# Designing a minibinder against DinB

The target is the damage-inducible protein DinB from Cytophagales.

Target sequence: MKEYLLELARYNVWANAKLSAWLSQISVEQWKREFGGSFKSLEATALHIVSAEKIWFERLEGKPQPFLSLTFQGDRDEVLAIWKSASANLERYLVDSSEESLREKFTYRNLKGNEFTDERSKVLAHVFNHSTYHRGQLVNYLREVGFTAIESTDLINFYRLNE

Starting binder: SNEASKEAADEIKRLYEAGDLERLLDLIRQASRKATNIEYFREYVDYLYKAGDAVAEAKANGEDVTEAERKFKELKSMVDDV

Here is the predicted structure of the unmutated complex.
Amino acid sequence: MKEYLLELARYNVWANAKLSAWLSQISVEQWKREFGGSFKSLEATALHIVSAEKIWFERLEGKPQPFLSLTFQGDRDEVLAIWKSASANLERYLVDSSEESLREKFTYRNLKGNEFTDERSKVLAHVFNHSTYHRGQLVNYLREVGFTAIESTDLINFYRLNE
Amino acid sequence: SNEASKEAADEIKRLYEAGDLERLLDLIRQASRKATNIEYFREYVDYLYKAGDAVAEAKANGEDVTEAERKFKELKSMVDDV
Repeated sequence: MKEYLLELARYNVWANAKLSAWLSQISVEQWKREFGGSFKSLEATALHIVSAEKIWFERLEGKPQPFLSLTFQGDRDEVLAIWKSASANLERYLVDSSEESLREKFTYRNLKGNEFTDERSKVLAHVFNHSTYHRGQLVNYLREVGFTAIESTDLINFYRLNE
Repeated sequence: SNEASKEAADEIKRLYEAGDLERLLDLIRQASRKATNIEYFREYVDYLYKAGDAVAEAKANGEDVTEAERKFKELKSMVDDV
């Protein structure tokens, strides 16, 4: 189980780095462009992924902080730097975890204050799945603003590159 | 600080009870941006959801909630179920 989750964490680092490189190449106007009057943008979507990776790591460590999406007052470079750190922290968490600890449950509260008790392994699987979902949204929005230098982030391509 | 966070939480409660939903949502945003204490931050988010319920109720009662609803939806989009 730990080895498989580590592969997903390393994939997450690799895929986030690709997205970060693309996001660094667009203009500030493209970065902030809102779609469909829905408060959705590349900035908002990237910040959501980063905020989720950060809060889940903090919850796993028992040290949750105010949610980054609501507190953040910075530029794109800072968002992308926090994202790189958040992804690396999730990988390091898995490197330092035992197989046994990953099957253990922990208790946390969501933003509404509701309490949950879940297996650490399932939370880690959730955060990697969540980031994959929203990276797909980033790719769609990148195409919508006219950015076309996009490469595949399919998991199987990551595995082939590391053969 | 904890003192500044408590003052914000107290004023948020007062605006909610007064039904001043636009100023409430503005203050929730301002307080959240400065938050360093997780327990006060959770209180701000709790009032965000309460403000959403109050907007929905006022709308159902025929009130003009256009601006309050817009402010709520913007903040809500930032905290998608996490």

None of these binders has been made or tested, and every structure and binding effect below is a prediction.

## The binder's tail and helical face

The first step, D81T, likely leaves the binder neither tighter nor looser than the starting design. Asp81, in the binder's tail, has no lasting contact with the target. Threonine reaches the target's His48 and hydrogen-bonds to it, but the new contact brings no clear gain, so Asp81 stays.

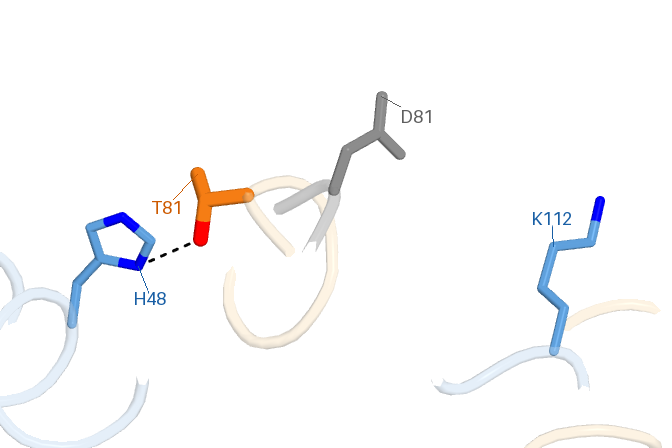
D81T near the target's His48 and Lys112, with the old side chain gray, the new one orange and target residues blue. Dashes in these pictures mark polar contacts in a single prediction; the text goes by what most predictions agree on, which may be fewer bonds.

Next comes I38V/E39D, in helix 3, and the binder is predicted to stick about as well as before. Ile38 lies along the target's Pro64, Gln65 and Pro66, while the shorter valine reaches only Gln65. Asp39 gives up Glu39's faint touch on the target's Arg109, and the binder's Ser32 and Arg42 lose their packing too. The contacts don't explain why this costs so little. Neither edit is kept.

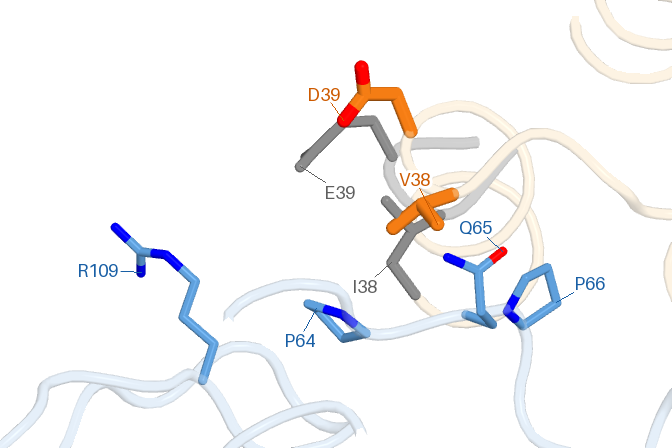
I38V/E39D beside the target's Pro64, Gln65, Pro66 and Arg109.

The S32V/Y49A variant is expected to bind far more weakly than the starting design. Ser32, in helix 2, normally rests on the target's Leu70, and Tyr49, in helix 3, on the target's Lys112. Alanine removes a ring that can lie along lysine's carbon chain, which could matter. But the variant has no reliable docked position, so we can't trace the damage to either edit. Both are dropped.

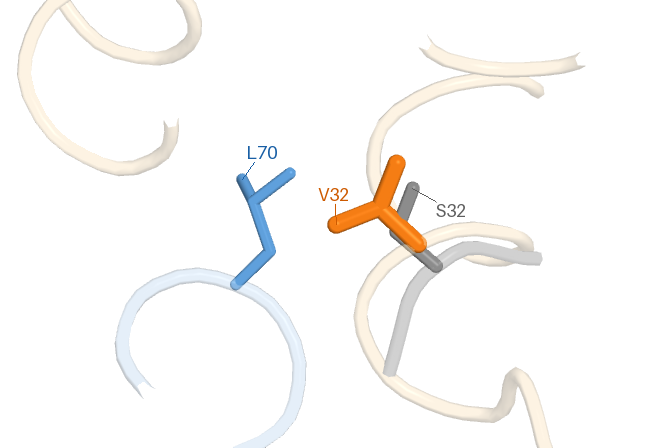
S32V, overlaid on the earlier design's pose, beside the target's Leu70.

R42P/Y49H makes predicted binding much weaker. The binder's Arg42 and Tyr49 sit against the target's Arg109 and Lys112, and with both replaced there is again no trustworthy picture of the complex. Proline tends to disrupt helices and may distort helix 3. Tyr49 is also a suspect, since this step and the previous one both remove it. The starting design stays.

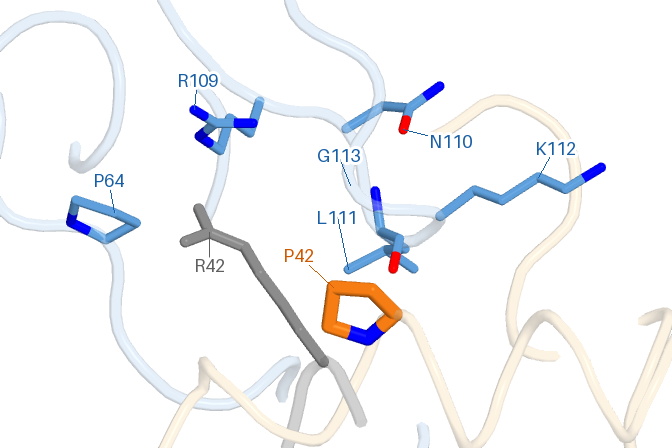
R42P beside the target's Pro64 and its stretch from Arg109 to Gly113.

## Around the target's Leu70 and Phe39

S32F/E74R pushes predicted binding upward. Phe32 keeps serine's contact with the target's Leu70, now with a large nonpolar ring. In helix 4, Arg74 lies on the target's Phe39, as Glu74 did, and adds a salt bridge to the target's Glu34. The binder's Arg70 also settles against Phe39. Better packing and better charge matching could each contribute, and this pair becomes the best design so far.

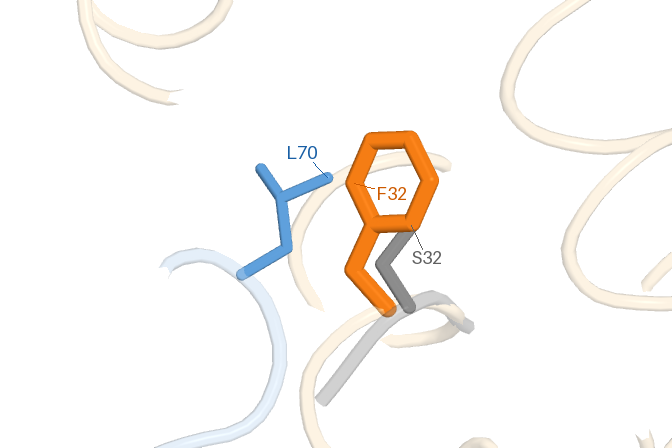
S32F beside the target's Leu70.

Relative to that design, T36R/N37K is predicted to weaken the interaction. Both positions lie in the binder's loop between helices 2 and 3, and both only graze the target's Pro66 before and after. The binder's Ala35 comes off Pro66 and its Lys73 comes off the target's Phe39, although its Phe41 picks up the target's Thr71. Two long, positive side chains may shift the loop without finding partners. They are discarded.

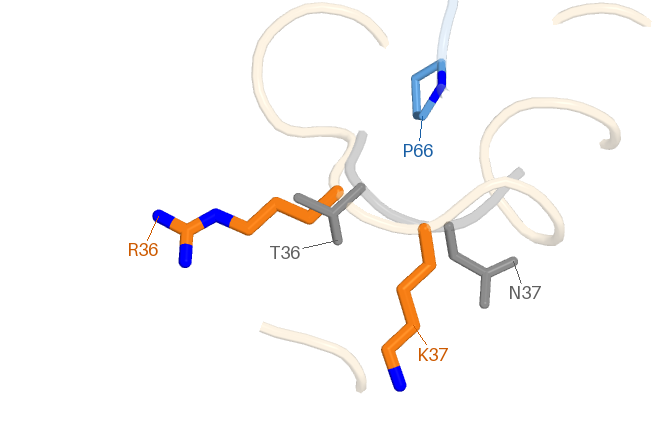
T36R/N37K near the target's Pro66.

M78L likely makes the binder neither tighter nor looser than the best design so far. Met78, in helix 4, touches the target's Leu70 and makes a backbone hydrogen bond with the target's Ser69. Leucine loses the bond but keeps the packing, which suggests that one nonpolar side chain covers Leu70 about as well as the other. Met78 is retained.

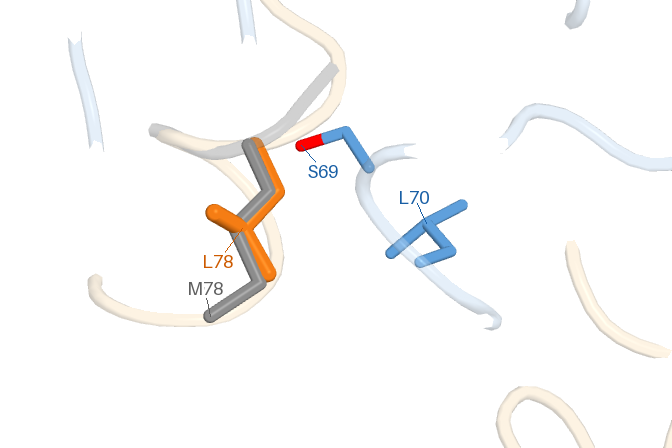
M78L beside the target's Ser69 and Leu70.

## The target's Arg109 stretch and the flanking contacts

With R42Y, the binder is expected to stick more tightly. Arg42, in helix 3, presses a positive charge against the target's equally positive Arg109. Tyrosine keeps that contact without the charge and spreads onto the target's Leu111 and Gly113, while the binder's Val45 gains the target's Lys112. Relief of the repulsion is a plausible cause, perhaps helped by the broader packing. Tyr42 joins the best design so far.

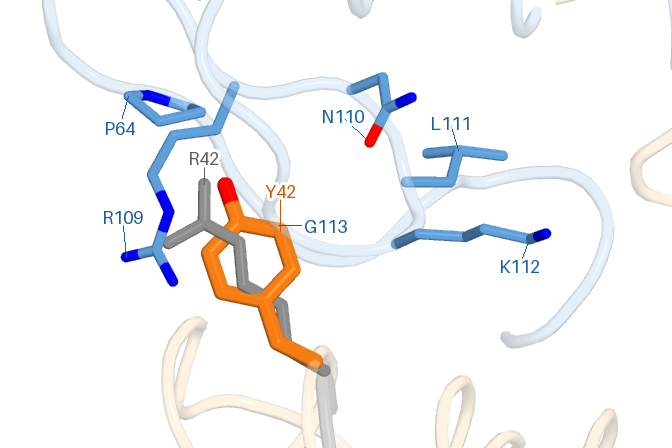
R42Y against the target's stretch from Arg109 to Gly113, with Pro64 also shown.

Set the A35K/Y42H variant against that design, and the variant is predicted to bind more weakly. The binder's small loop residue Ala35 sits on the target's Pro66, a contact lysine fails to hold. His42 hydrogen-bonds to the backbone of the target's Leu111 and packs there, but lets go of Arg109 and Gly113. The binder's Val45 also loses Lys112. The new bond apparently can't cover the combined losses, and both edits are set aside.

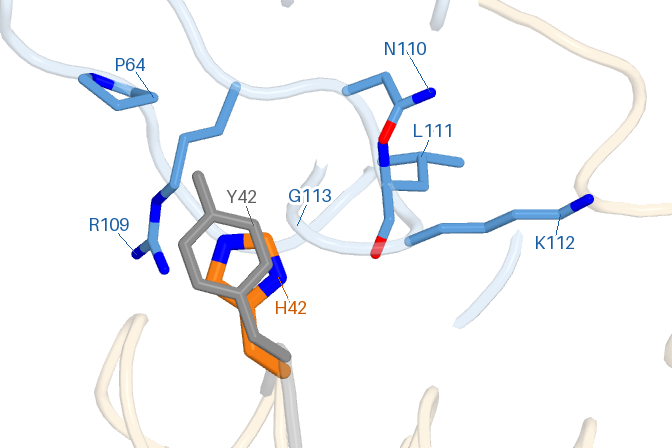
Y42H beside the target's Pro64 and residues Arg109 through Gly113.

R70N/K73E, in helix 4, makes no real difference to predicted binding. The binder's position 70 just brushes the target's Phe39 as either arginine or asparagine, and Glu73 leans on that ring as Lys73 did. Charge seems to matter little here, perhaps because the carbon portion of the side chain does the packing. The design keeps Arg70 and Lys73.

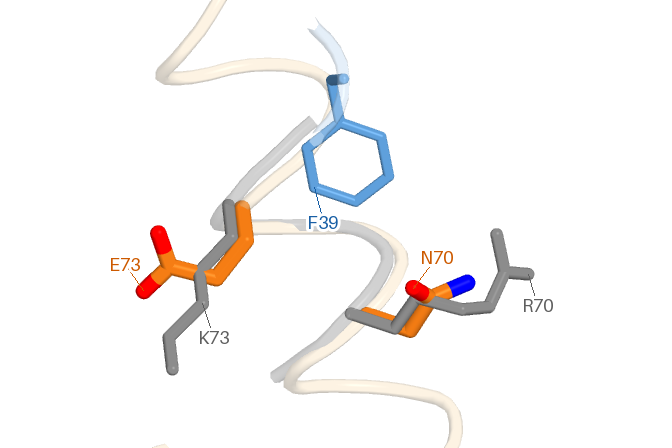
R70N/K73E around the target's Phe39.

Y42M leaves predicted binding about where it was. Methionine holds on to the target's Arg109 but not Leu111 or Gly113. The binder's Ile38 also slips off Pro66, and its Val45 off Lys112. Because this costs so little, tyrosine's advantage over arginine probably owes more to removing the positive charge than to the ring's extra reach. Tyr42 stays.

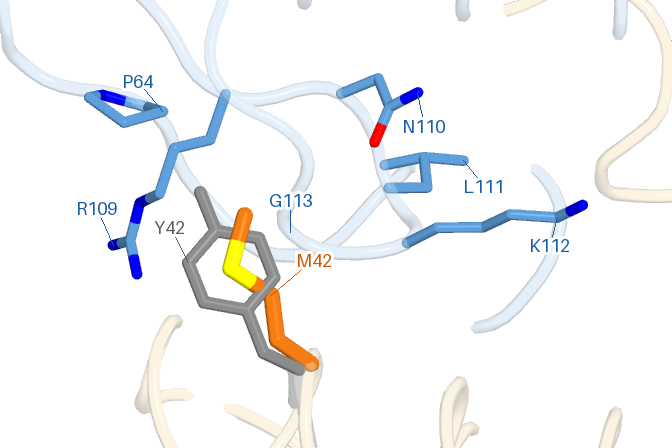
Y42M facing the target's Arg109 to Gly113, with Pro64 also shown.

## The patch around the target's Pro66 and Phe67, and its edges

Relative to the best design so far, M78K/V79I, in helix 4, strengthens the predicted interaction. Lys78 keeps methionine's backbone hydrogen bond with the target's Ser69 and its contact with Leu70, and now packs against Ser69 too. Ile79, one carbon larger than valine, still touches the target's Leu70 and Leu111 and also reaches Phe67. The pair seems to fill this largely nonpolar surface more snugly, though we can't divide the credit. Both edits are carried forward.

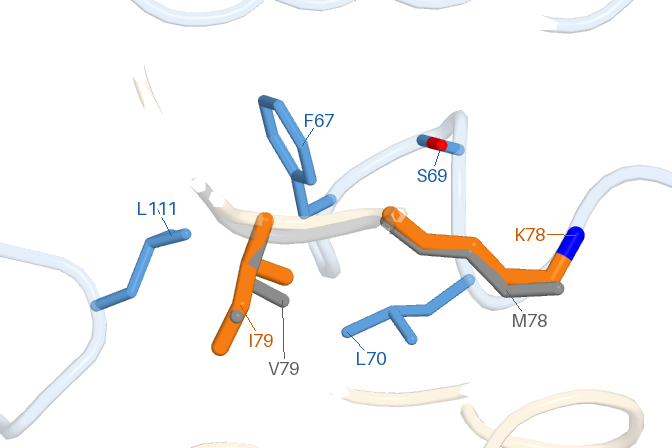
M78K/V79I against the target's Phe67, Ser69, Leu70 and Leu111.

E39W likely leaves the binder's grip unchanged. In the current design, Glu39 in helix 3 forms a salt bridge with the target's Arg109. Tryptophan gives up that bridge and packs against the arginine instead. Aromatic rings pair well with positive groups, so this may be an even trade, or the position may simply contribute little. Glu39 remains.

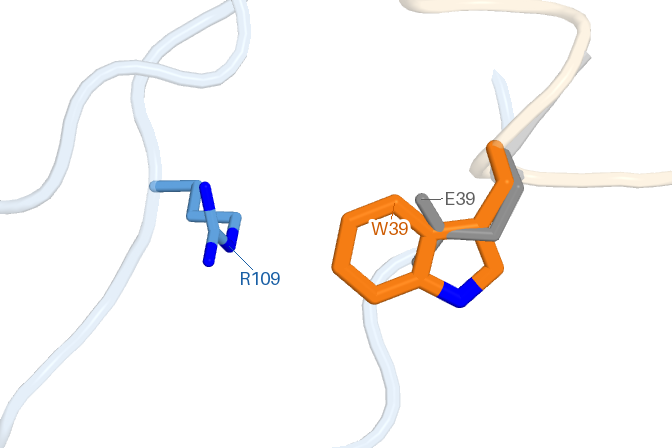
E39W beside the target's Arg109.

E39R/F41I is predicted to make the binder stick less tightly. Arg39 loses the salt bridge and puts a positive charge near the target's Arg109. Further along helix 3, Phe41 spans the target's Pro66, Phe67 and Leu70, but isoleucine reaches only Pro66. The binder's Ala35 and Ile38 lose Pro66, and its Ser77 loses the target's Phe39, though its Arg70 gains that ring. Repulsion and thinner packing could both be responsible, and neither edit is kept.

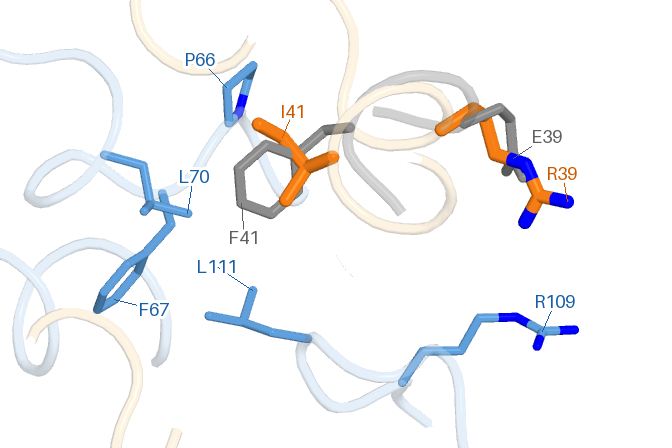
E39R/F41I with the target's Pro66, Phe67, Leu70, Arg109 and Leu111.

The F41G/R74H variant is expected to bind more weakly than the best design so far. Glycine has no side chain to cover the patch under the binder's Phe41, and it tends to destabilize helices. His74 stays on the target's Phe39 but loses the salt bridge to Glu34. The binder's Ile38 and Lys73 also shed packing, while its Tyr42 gains Lys112. Either edit could account for the decline, and both are left behind.

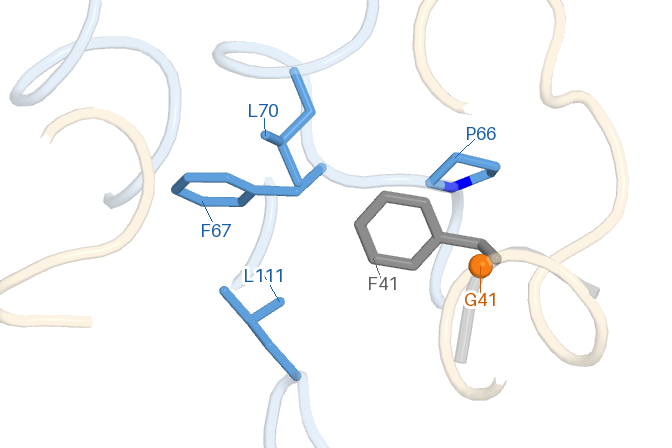
F41G facing the target's Pro66, Phe67, Leu70 and Leu111.

I38W/R74V makes predicted binding far weaker. Trp38 keeps isoleucine's contacts, adds the target's Leu111 and hydrogen-bonds to the backbone of Pro64. Val74 still touches the target's Phe39 but cannot pair with Glu34. Meanwhile the binder's Glu39 and Tyr42 both lose Arg109 and its Val45 loses Leu111, although its Phe41 gains Leu111 and Tyr42 gains Lys112. The bulky ring may nudge helix 3 out of place, compounding the lost salt bridge at position 74. The pair is dropped.

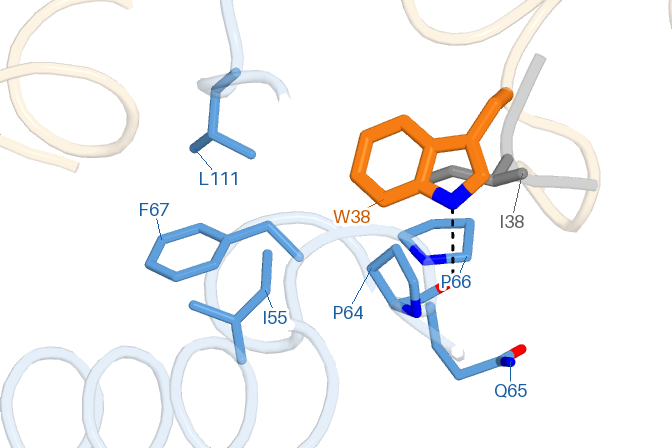
I38W among the target's Ile55, Pro64, Gln65, Pro66, Phe67 and Leu111.

I79W/V82S pushes predicted binding downward. Trp79 touches the target's Phe67 and Leu111 but misses Leu70, which Ile79 reaches. The binder's Val45 loses Leu111, and its Lys78 no longer packs against Ser69. Position 82, at the binder's tip, holds no lasting contact here as valine or serine. That points to tryptophan being too bulky, though it isn't tried alone. Neither edit is adopted.

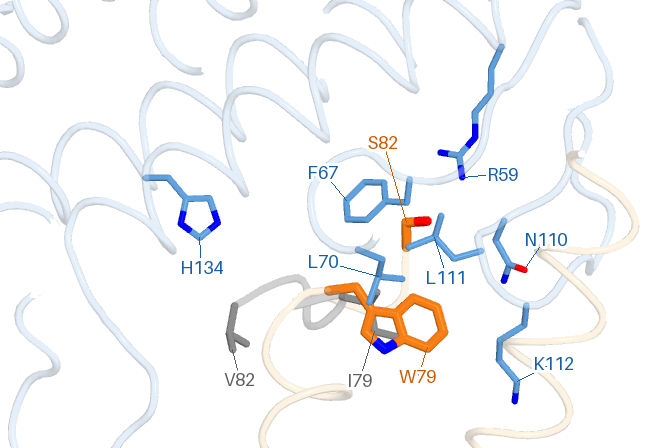
I79W/V82S near the target's Phe67, Leu70, Leu111 and surrounding residues.

## What DinB wants from a binder

The best design overall carries S32F/R42Y/E74R/M78K/V79I. It is predicted to bind far better than the starting design, with a confidently modelled interface.

Final binder: SNEASKEAADEIKRLYEAGDLERLLDLIRQAFRKATNIEYFYEYVDYLYKAGDAVAEAKANGEDVTEAERKFKRLKSKIDDV

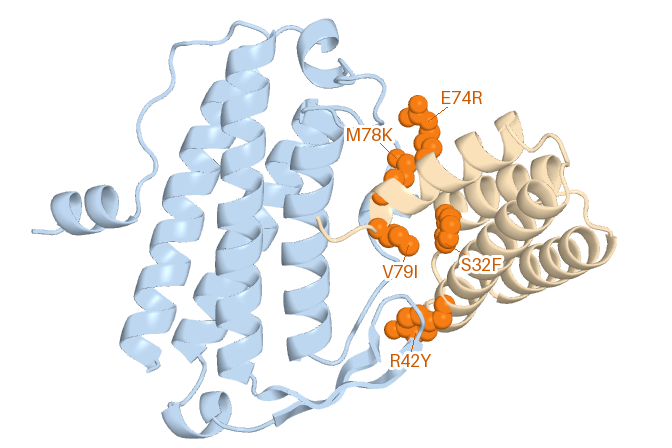
The final complex, with the target pale blue, the binder pale orange and side chains that differ from the start as orange spheres.

The predictions favor close nonpolar packing over the target's Pro66, Phe67, Leu70 and Leu111. The binder supplies it with phenylalanines at 32 and 41, a small alanine at 35, and moderate branched side chains at 38, 45 and 79. Lys78 borders this patch at the target's Ser69.

Around the edges, they favor compatible charges. Binder position 42 does best with an uncharged side chain that packs against the target's Arg109, such as tyrosine or methionine. Arginine at 74 pairs with the target's Glu34 while resting on Phe39, and Tyr49 is worth keeping against the target's Lys112. Position 39 accepts an acidic or aromatic residue, and positions 70, 73 and 81 tolerate the swaps tried.

The clearest thing to avoid is positive charge at 42. Evidence from paired edits also argues against positive charge at 39 or in the loop from 35 to 37, proline at 42, shrinking Phe41, and tryptophan at 38 or 79. An extra hydrogen bond is no guarantee of better predicted binding, especially when neighboring contacts are lost along the way.